Engineer: What surface does this nanobody cover?

Analyst: A patch of strands and loops on a DUF695 domain-containing protein from Streptococcus, mixing aromatic side chains, charged groups and exposed backbone. All structures and outcomes here are computed predictions, not binding measurements.

Engineer: The target sequence is: MTYEFCLEYGTYPLKNVLADLDEGNEAPDFIKGNTDLVEKLDRLNNHFHQLFLVIESQFFFVGHDKPELLALVKKEHSEIVTILEKDYPNETIKIERFYWE

The starting nanobody, numbered sequentially rather than by an antibody scheme, is: QLQLVETGGGLVKPGGSLRLSCVVSGFRIRNRTMAWVRQAPGKELEWVSSIIASLGSTYYEDSVKGRFTISTDNAKNTLYLQMSSLKPEDTAVYYCARALAGNIPSEYWGQGTQVTVSS

The predicted pose of the binder on its target:
């Protein structure tokens, strides 16, 4: 497993699991030529982070108070899963489930 | 194969200190949110602290703020929890975990290390 697609707060949703440096909030190199996919990942990541409220070093998941945003994030996640499976079948990508109801 | 191994627990008197360690293999912790969670006997799992190592951001549950310090050594792929001013209510099994967001742990966690604070 070289790459992982997983929604996690504070990191890019598609990431190299073995890389030690410099893969903050940016798309991995192998997809950077696919500008449509990069835009979808950026939108997903932006919308995902809006499902959290951070107050005084505490995280609160607020997706159940924003059901339309939560549904959008779930849809965007599913769309990207389809793209990764269809267009990158030869890449070693672990696709994690949607943990956020 | 993902593996998280906690060490450093033990028996300590109130007011004492301990340093917990978690050695990680199978992924690099630098690009992840890592967390300490704990479970006291008969209680629910409780989030203690989190760090996003690449951002240098640290987060703490209110009852441990000022007493506990989370840190990493990215070269050793190791997570730490420095605990001081320990209280009997800190008695628990402490687990190292990969977090999905701040105080929300994932399914990836270790076997735990026992901390007992007792007179």
């Amino acid at each position: 497993m070289t790459y992982e697609f997983c929604l996690e707060y504070g990191t890019y949703p598609l990431k190299n699991v073995l890389a030690d440096l410099d893969e903050g909030n940016e798309a991995p190199d192998f997809i950077k030529g696919n500008t449509d996919l990069v835009e979808k990942l950026d939108r997903l990541n932006n919308h995902f982070h809006q499902l959290f409220l951070v107050i005084e070093s505490q995280f609160f998941f607020v997706g159940h108070d924003k059901p339309e945003l939560l549904a959008l994030v779930k849809k965007e996640h599913s769309e990207i899963v389809t793209i990764l499976e269809k267009d990158y079948p030869n890449e070693t990508i672990k696709i994690e489930r949607f943990y956020w109801e | 194969q993902l593996q998280l191994v906690e060490t450093g627990g033990g028996l300590v008197k109130p007011g004492g200190s301990l340093r917990l360690s978690c050695v990680v293999s199978g992924f690099r912790i630098r690009n992840r949110t890592m967390a300490w969670v704990r479970q006291a006997p008969g209680k629910e799992l409780e989030w203690v602290s989190s760090i996003i190592a690449s951002l240098g951001s640290t987060y703490y549950e209110d009852s441990v703020k000022g007493r506990f310090t989370i840190s990493t050594d990215n070269a050793k792929n190791t997570l730490y929890l420095q605990m001081s001013s320990l209280k009997p209510e800190d008695t628990a099994v402490y687990y190292c975990a990969r977090a999905l967001a701040g105080n929300i742990p994932s399914e990836y966690w270790g076997q735990g290390t026992q901390v007992t604070v007792s007179s």

Does G102R with N103T weaken the interaction?

Analyst: Yes, it is predicted to weaken greatly. In the binder's CDR3, Gly102 grazes target Phe59, while Asn103 rests against it and hydrogen-bonds to its backbone. The variant has no reliable placement, so its contacts are unknown.

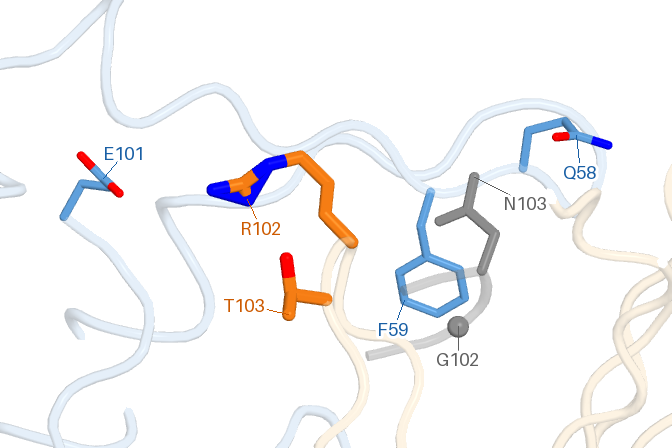
G102R and N103T on the earlier pose near target Gln58 and Phe59, with old side chains gray, new ones orange and target residues blue. Here and below, any dashes link polar atoms that lie close in one sampled model; some don't hold up in repeat predictions, and the text doesn't count them.

Engineer: How does binding shift, if at all, with Y59E and N103S?

Analyst: Predicted binding shifts far downward. The binder's CDR2 Tyr59 lies against target Ser57 and Phe59, so both substitutions alter neighbours of that phenylalanine. The variant cannot be placed confidently, and the starting design remains the running best.

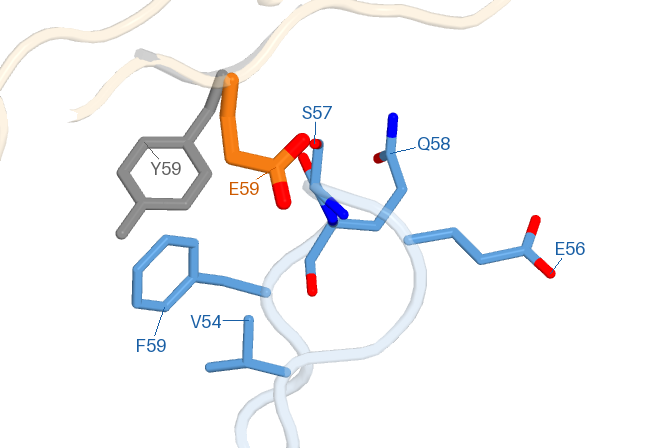
Y59E on the earlier pose, near target Ser57, Gln58 and Phe59.

Engineer: Characterise the outcome of R30S with T33G.

Analyst: Improved predicted binding. In CDR1, Arg30 contacts target Asp20 and bonds to its backbone; Ser30 hydrogen-bonds to Asp20 and the Leu21 backbone. Gly33 gives up threonine's bond to the target's Tyr9 backbone, but binder Leu55 now meets Tyr9 and Gly10. Smaller side chains may let the loops settle closer. Both substitutions carry forward.

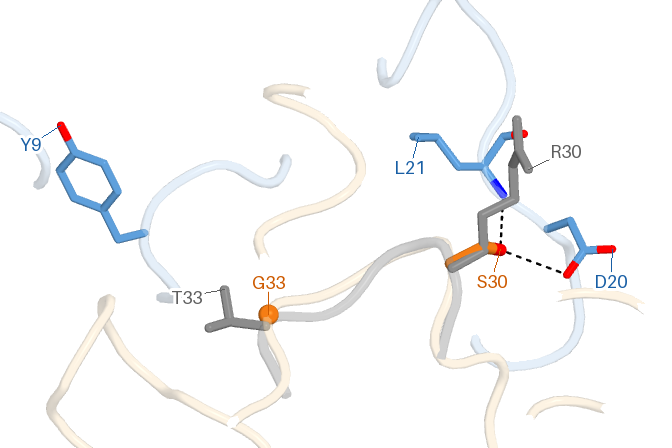
R30S and T33G with target Tyr9, Asp20 and Leu21.

Engineer: Does N31S with E107R weaken the interaction?

Analyst: Yes, it is predicted weaker than the running best. CDR1 Ser31 keeps asparagine's bond to the target's Ala19 backbone but leaves Lys15. In CDR3, Glu107 pairs with target Arg97; Arg107 pairs with Glu96 but sits near Arg97, plausibly repelling it. Binder Tyr108 also loses its bond to target Lys94.

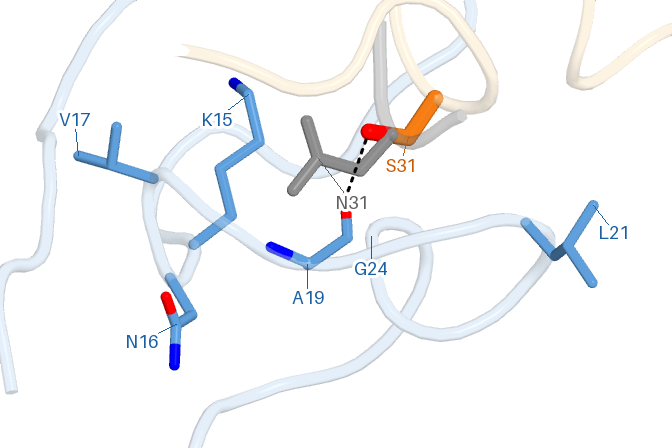
N31S with target Lys15 and Ala19.

Engineer: Can you tell me how binding shifts with A53V and A101G?

Analyst: Downward, by prediction. CDR2 position 53 only brushes target Leu21 either way. CDR3 Ala101 nestles against target Tyr9, Phe52 and Trp100, whereas glycine merely skims Tyr99 and Trp100. Alanine's methyl probably fills useful space among these rings.

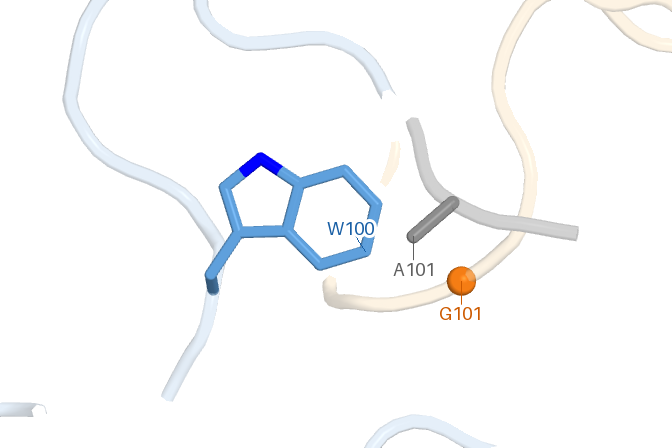
A101G near target Trp100, with the old binder laid onto the new pose.

Engineer: What is the outcome of S54G with G102T?

Analyst: Impaired binding in the model. CDR2 Ser54 hydrogen-bonds to the target's Gly10 backbone, and glycine has no hydroxyl to do so. Binder Thr102 meets target Phe59 more fully than glycine does, but extra contact need not be favorable, and either substitution could be responsible.

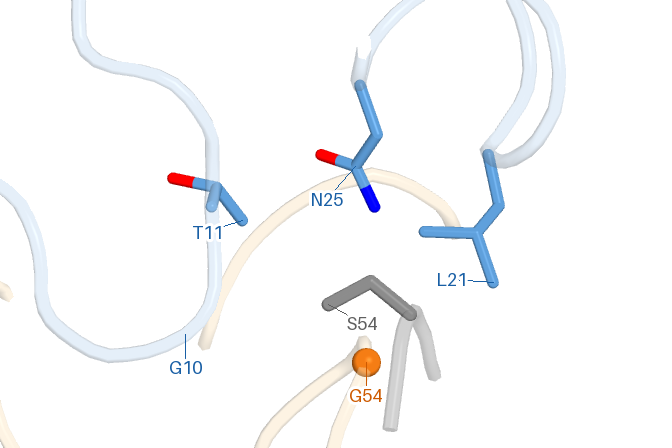
S54G with target Gly10 and Leu21.

Engineer: Do I52V and L55S weaken the interaction?

Analyst: Yes, the modelled interaction weakens. In CDR2, position 52 moves from target Gly10 to Tyr9, and polar Ser55 loses leucine's hold on both. Binder Leu100 also loses its backbone bond to Tyr9. A new backbone bond between binder Tyr60 and target Ser57 apparently does not compensate.

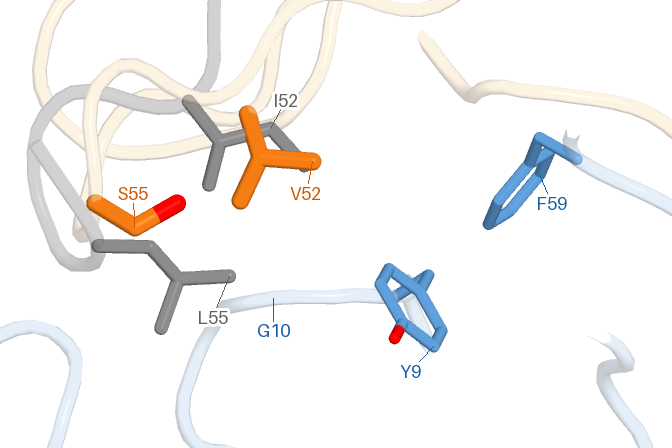
I52V and L55S with target Tyr9, Gly10 and Phe59.

Engineer: Which way, if any, does binding shift with G26F and Y59E?

Analyst: Sharply downward, in the prediction. CDR1 position 26 stays at the fringe of target Val17 and Leu18. Binder Glu59 touches target Gln58 and Phe59 rather than Ser57 and Phe59, while binder Leu100 loses its Tyr9 backbone bond and its packing against Tyr99 and Trp100. A carboxylate may suit this spot less than a ring, though Y59E never appears alone.

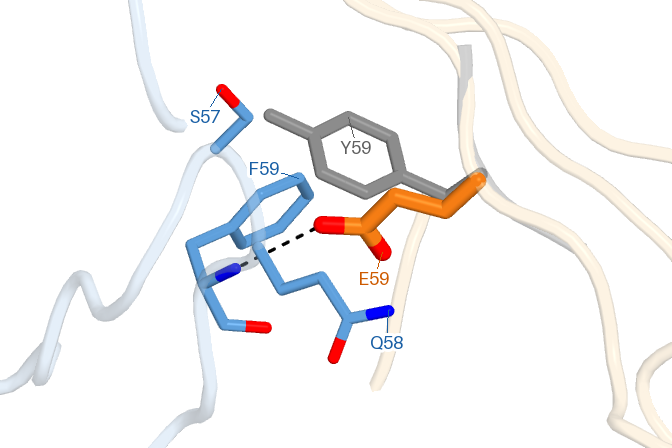
Y59E near target Ser57, Gln58 and Phe59, with the old binder laid onto the new pose.

Engineer: Characterise N31G with E107D.

Analyst: Improved computed binding. Binder Asp107 keeps the salt bridge to target Arg97 and adds packing and hydrogen bonds with Tyr99, suggesting the shorter acid fits better. Gly31 gives up asparagine's contacts with target Lys15 and Ala19, while binder Ser30 trades its Asp20 hydrogen bond for one to Asp22. Binder Arg32 loses its Glu8 salt bridge but escapes the like charge of Lys15. Both substitutions join the running best.

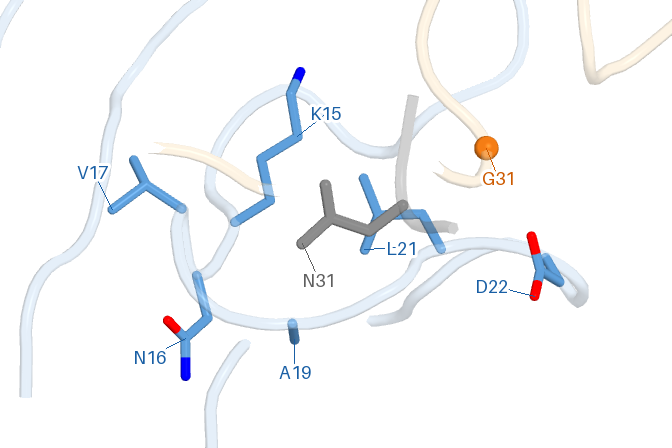
N31G with target Lys15, Ala19, Leu21 and Asp22.

Engineer: Does S30K with G33R weaken the interaction?

Analyst: Yes, severely, according to the prediction. Binder Ser30 fits along target Asp20 to Asp22, and the Gly33 backbone bonds to target Glu8. Long side chains may crowd these sites despite the nearby acids, but no dependable pose emerges to confirm it.

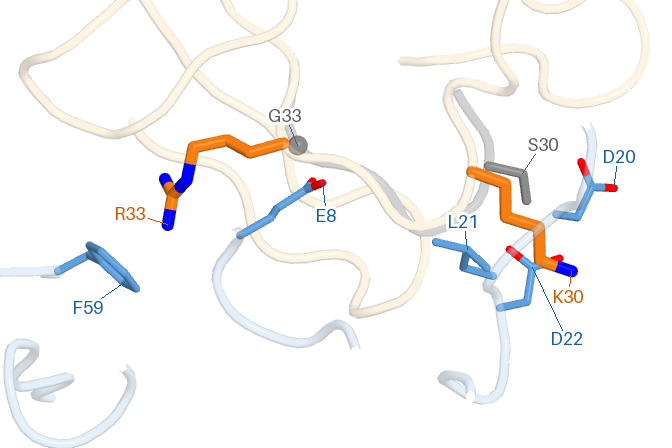
S30K and G33R on the earlier pose, near target Glu8, Asp20 and Asp22.

Engineer: How does binding shift with R98Y and G102I?

Analyst: Far downward in the model, and the binder docks differently. CDR3 Arg98 forms salt bridges with target Glu4 and Glu8; Tyr98 hardly reaches Asn46. Position 102 goes from grazing target Phe59 to lying against Gln50, Phe52, Leu53 and Lys66. Losing the charge pairing may undo the original pose.

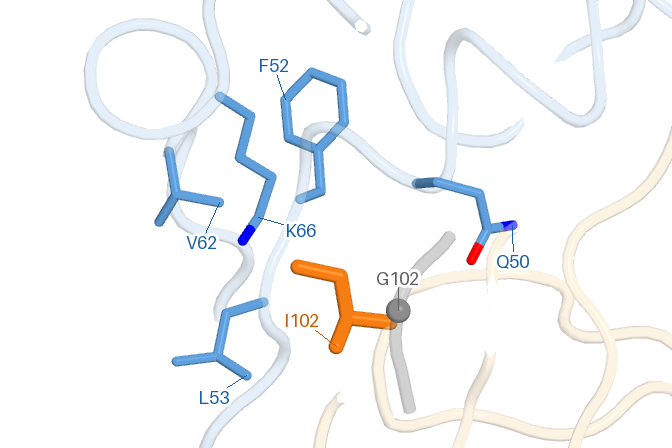
G102I near target Gln50, Phe52 and Leu53, with the old binder laid onto the new pose.

Engineer: Describe the outcome of G26M with I52S.

Analyst: Greatly impaired predicted binding. Binder Gly26 is peripheral, whereas Ile52 now rests on target Phe59. Serine would offer that ring less hydrophobic surface, though the variant's placement is too uncertain to show this.

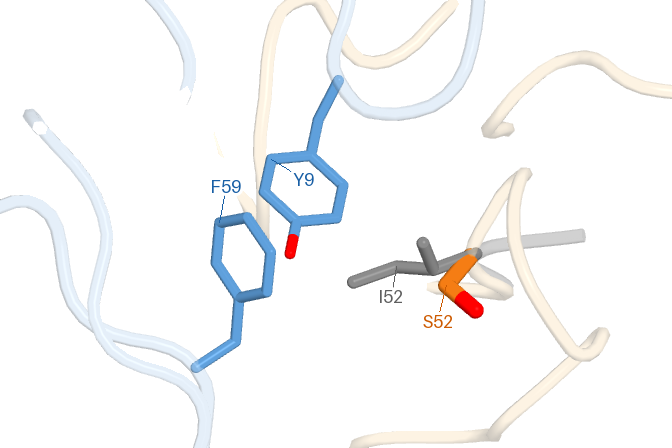
I52S on the earlier pose, near target Tyr9 and Phe59.

Engineer: Do R32Y and G33R weaken the interaction?

Analyst: Yes, a large loss is predicted, with no trustworthy pose. Binder Arg32 pairs with target Glu4, bonds to the Asn16 and Ala19 backbones, and lies against Glu8, Val17 and Leu21. Tyrosine is unlikely to reproduce that network, and Arg33 may again lack room.

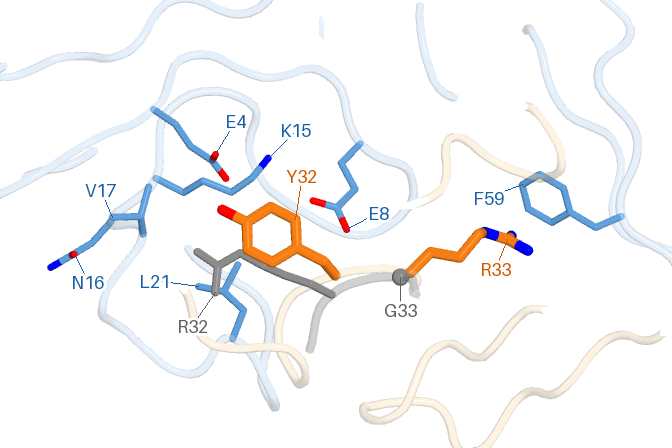
R32Y and G33R on the earlier pose, near target Glu4, Glu8 and Asn16.

Engineer: Does binding shift with R28W and R32W?

Analyst: It shifts steeply downward in the prediction, and the pose changes. CDR1 Arg28 bonds backbone to backbone with target Val17, runs along Leu18 and Ala19, and pairs with Asp20. Trp28 finds no lasting partner, and Trp32 lands on target Asp42, Arg43 and Asn46. Bulky neutral rings seem poor replacements beside the original acids.

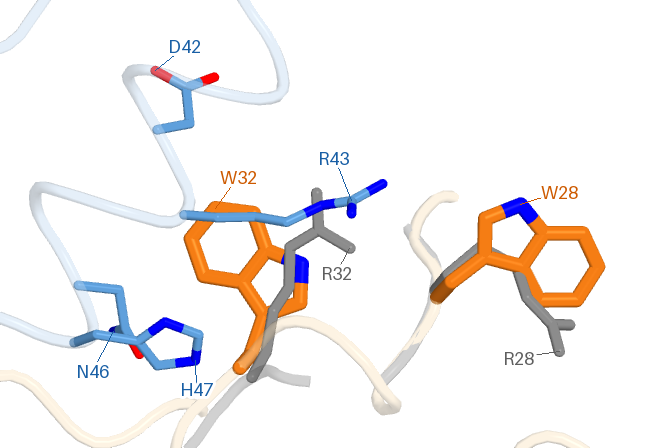
R28W and R32W near target Asp42, Arg43 and Asn46, with the old binder laid onto the new pose.

Engineer: Characterise G33D with D107Q.

Analyst: Impaired binding, as modelled. Binder Asp33 loses glycine's backbone bond to target Glu8 and only brushes Tyr9, while neighbouring Arg32 loses its bonds to target backbone. Neutral Gln107 forfeits the Arg97 salt bridge and the Tyr99 contacts. Either site could explain the decline.

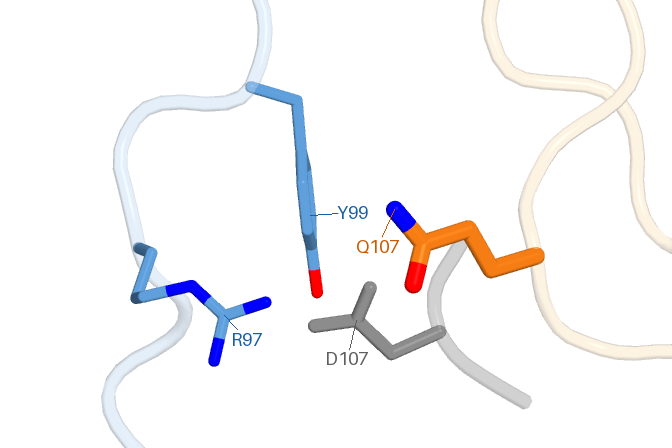
D107Q with target Arg97 and Tyr99.

Engineer: Does R32V with I52V weaken the interaction?

Analyst: Yes, it is expected to weaken greatly. Binder Val32 replaces arginine's network with glancing contact at target Glu8 and Lys15. Val52 leaves target Phe59 and skims Tyr9, and binder Ser30 releases Asp20 through Asp22. This suggests Arg32 helps hold CDR1 in place.

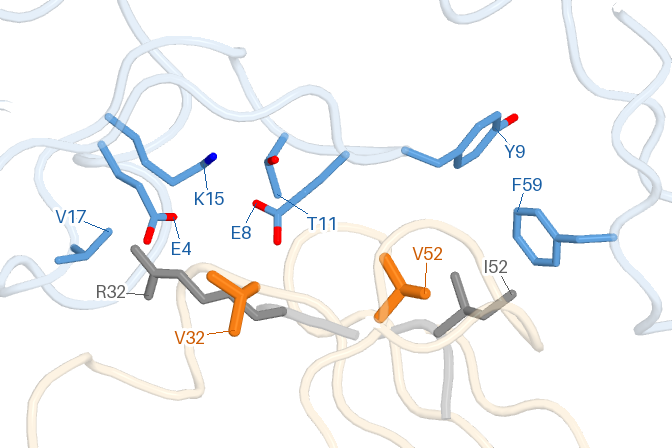
R32V and I52V with target Glu4, Glu8, Tyr9 and Phe59.

Engineer: How does binding shift, if at all, with I52V and S106T?

Analyst: Predicted binding is essentially unchanged. Binder position 52 still meets target Phe59, and CDR3 position 106 still meets Tyr99. Valine's tolerance here hints that L55S and R32V drive the losses in their pairings with I52V. Neither substitution is kept.

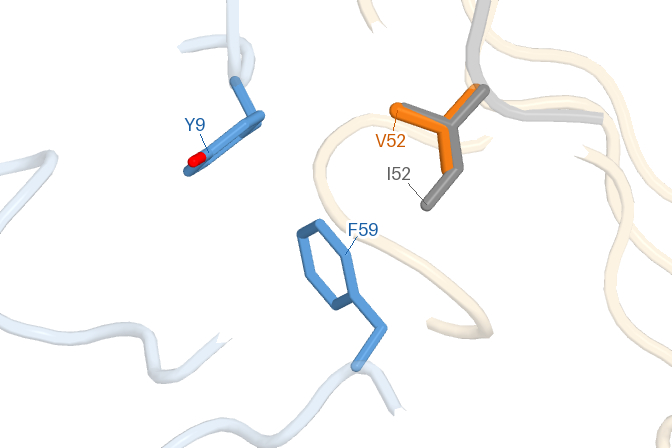
I52V with target Tyr9 and Phe59.

Engineer: Which design is best overall?

Analyst: The one carrying R30S, N31G, T33G and E107D. It is predicted to bind far better than the start, with moderate confidence in its interface. Its sequence is: QLQLVETGGGLVKPGGSLRLSCVVSGFRISGRGMAWVRQAPGKELEWVSSIIASLGSTYYEDSVKGRFTISTDNAKNTLYLQMSSLKPEDTAVYYCARALAGNIPSDYWGQGTQVTVSS

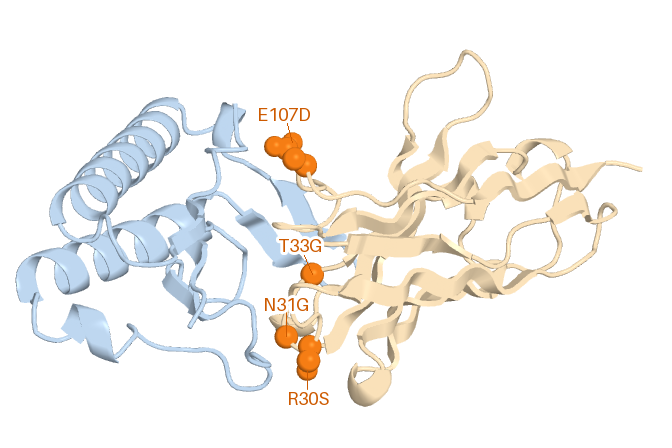
The final complex, target pale blue and binder pale orange, with side chains that differ from the start as orange spheres.

Engineer: What does this target want from a binder?

Analyst: The predictions favor matched charges around a hydrophobic centre, although paired substitutions leave individual contributions uncertain. Binder arginines at 28, 32 and 98 meet target Asp20, Glu4 and Glu8, while a short acid at 107 meets Arg97 and Tyr99. Binder Ile52, Leu55, Tyr59, Leu100 and Ala101 cover the aromatic patch around target Tyr9, Phe59 and Trp100, with Leu100 also bonding to the Tyr9 backbone. In CDR1, they favor serine at 30 and glycines at 31 and 33. They disfavor bulk or charge at 33, replacing those arginines, neutralising or reversing the charge at 107, and trading the hydrophobic contacts for serine, glycine or glutamate.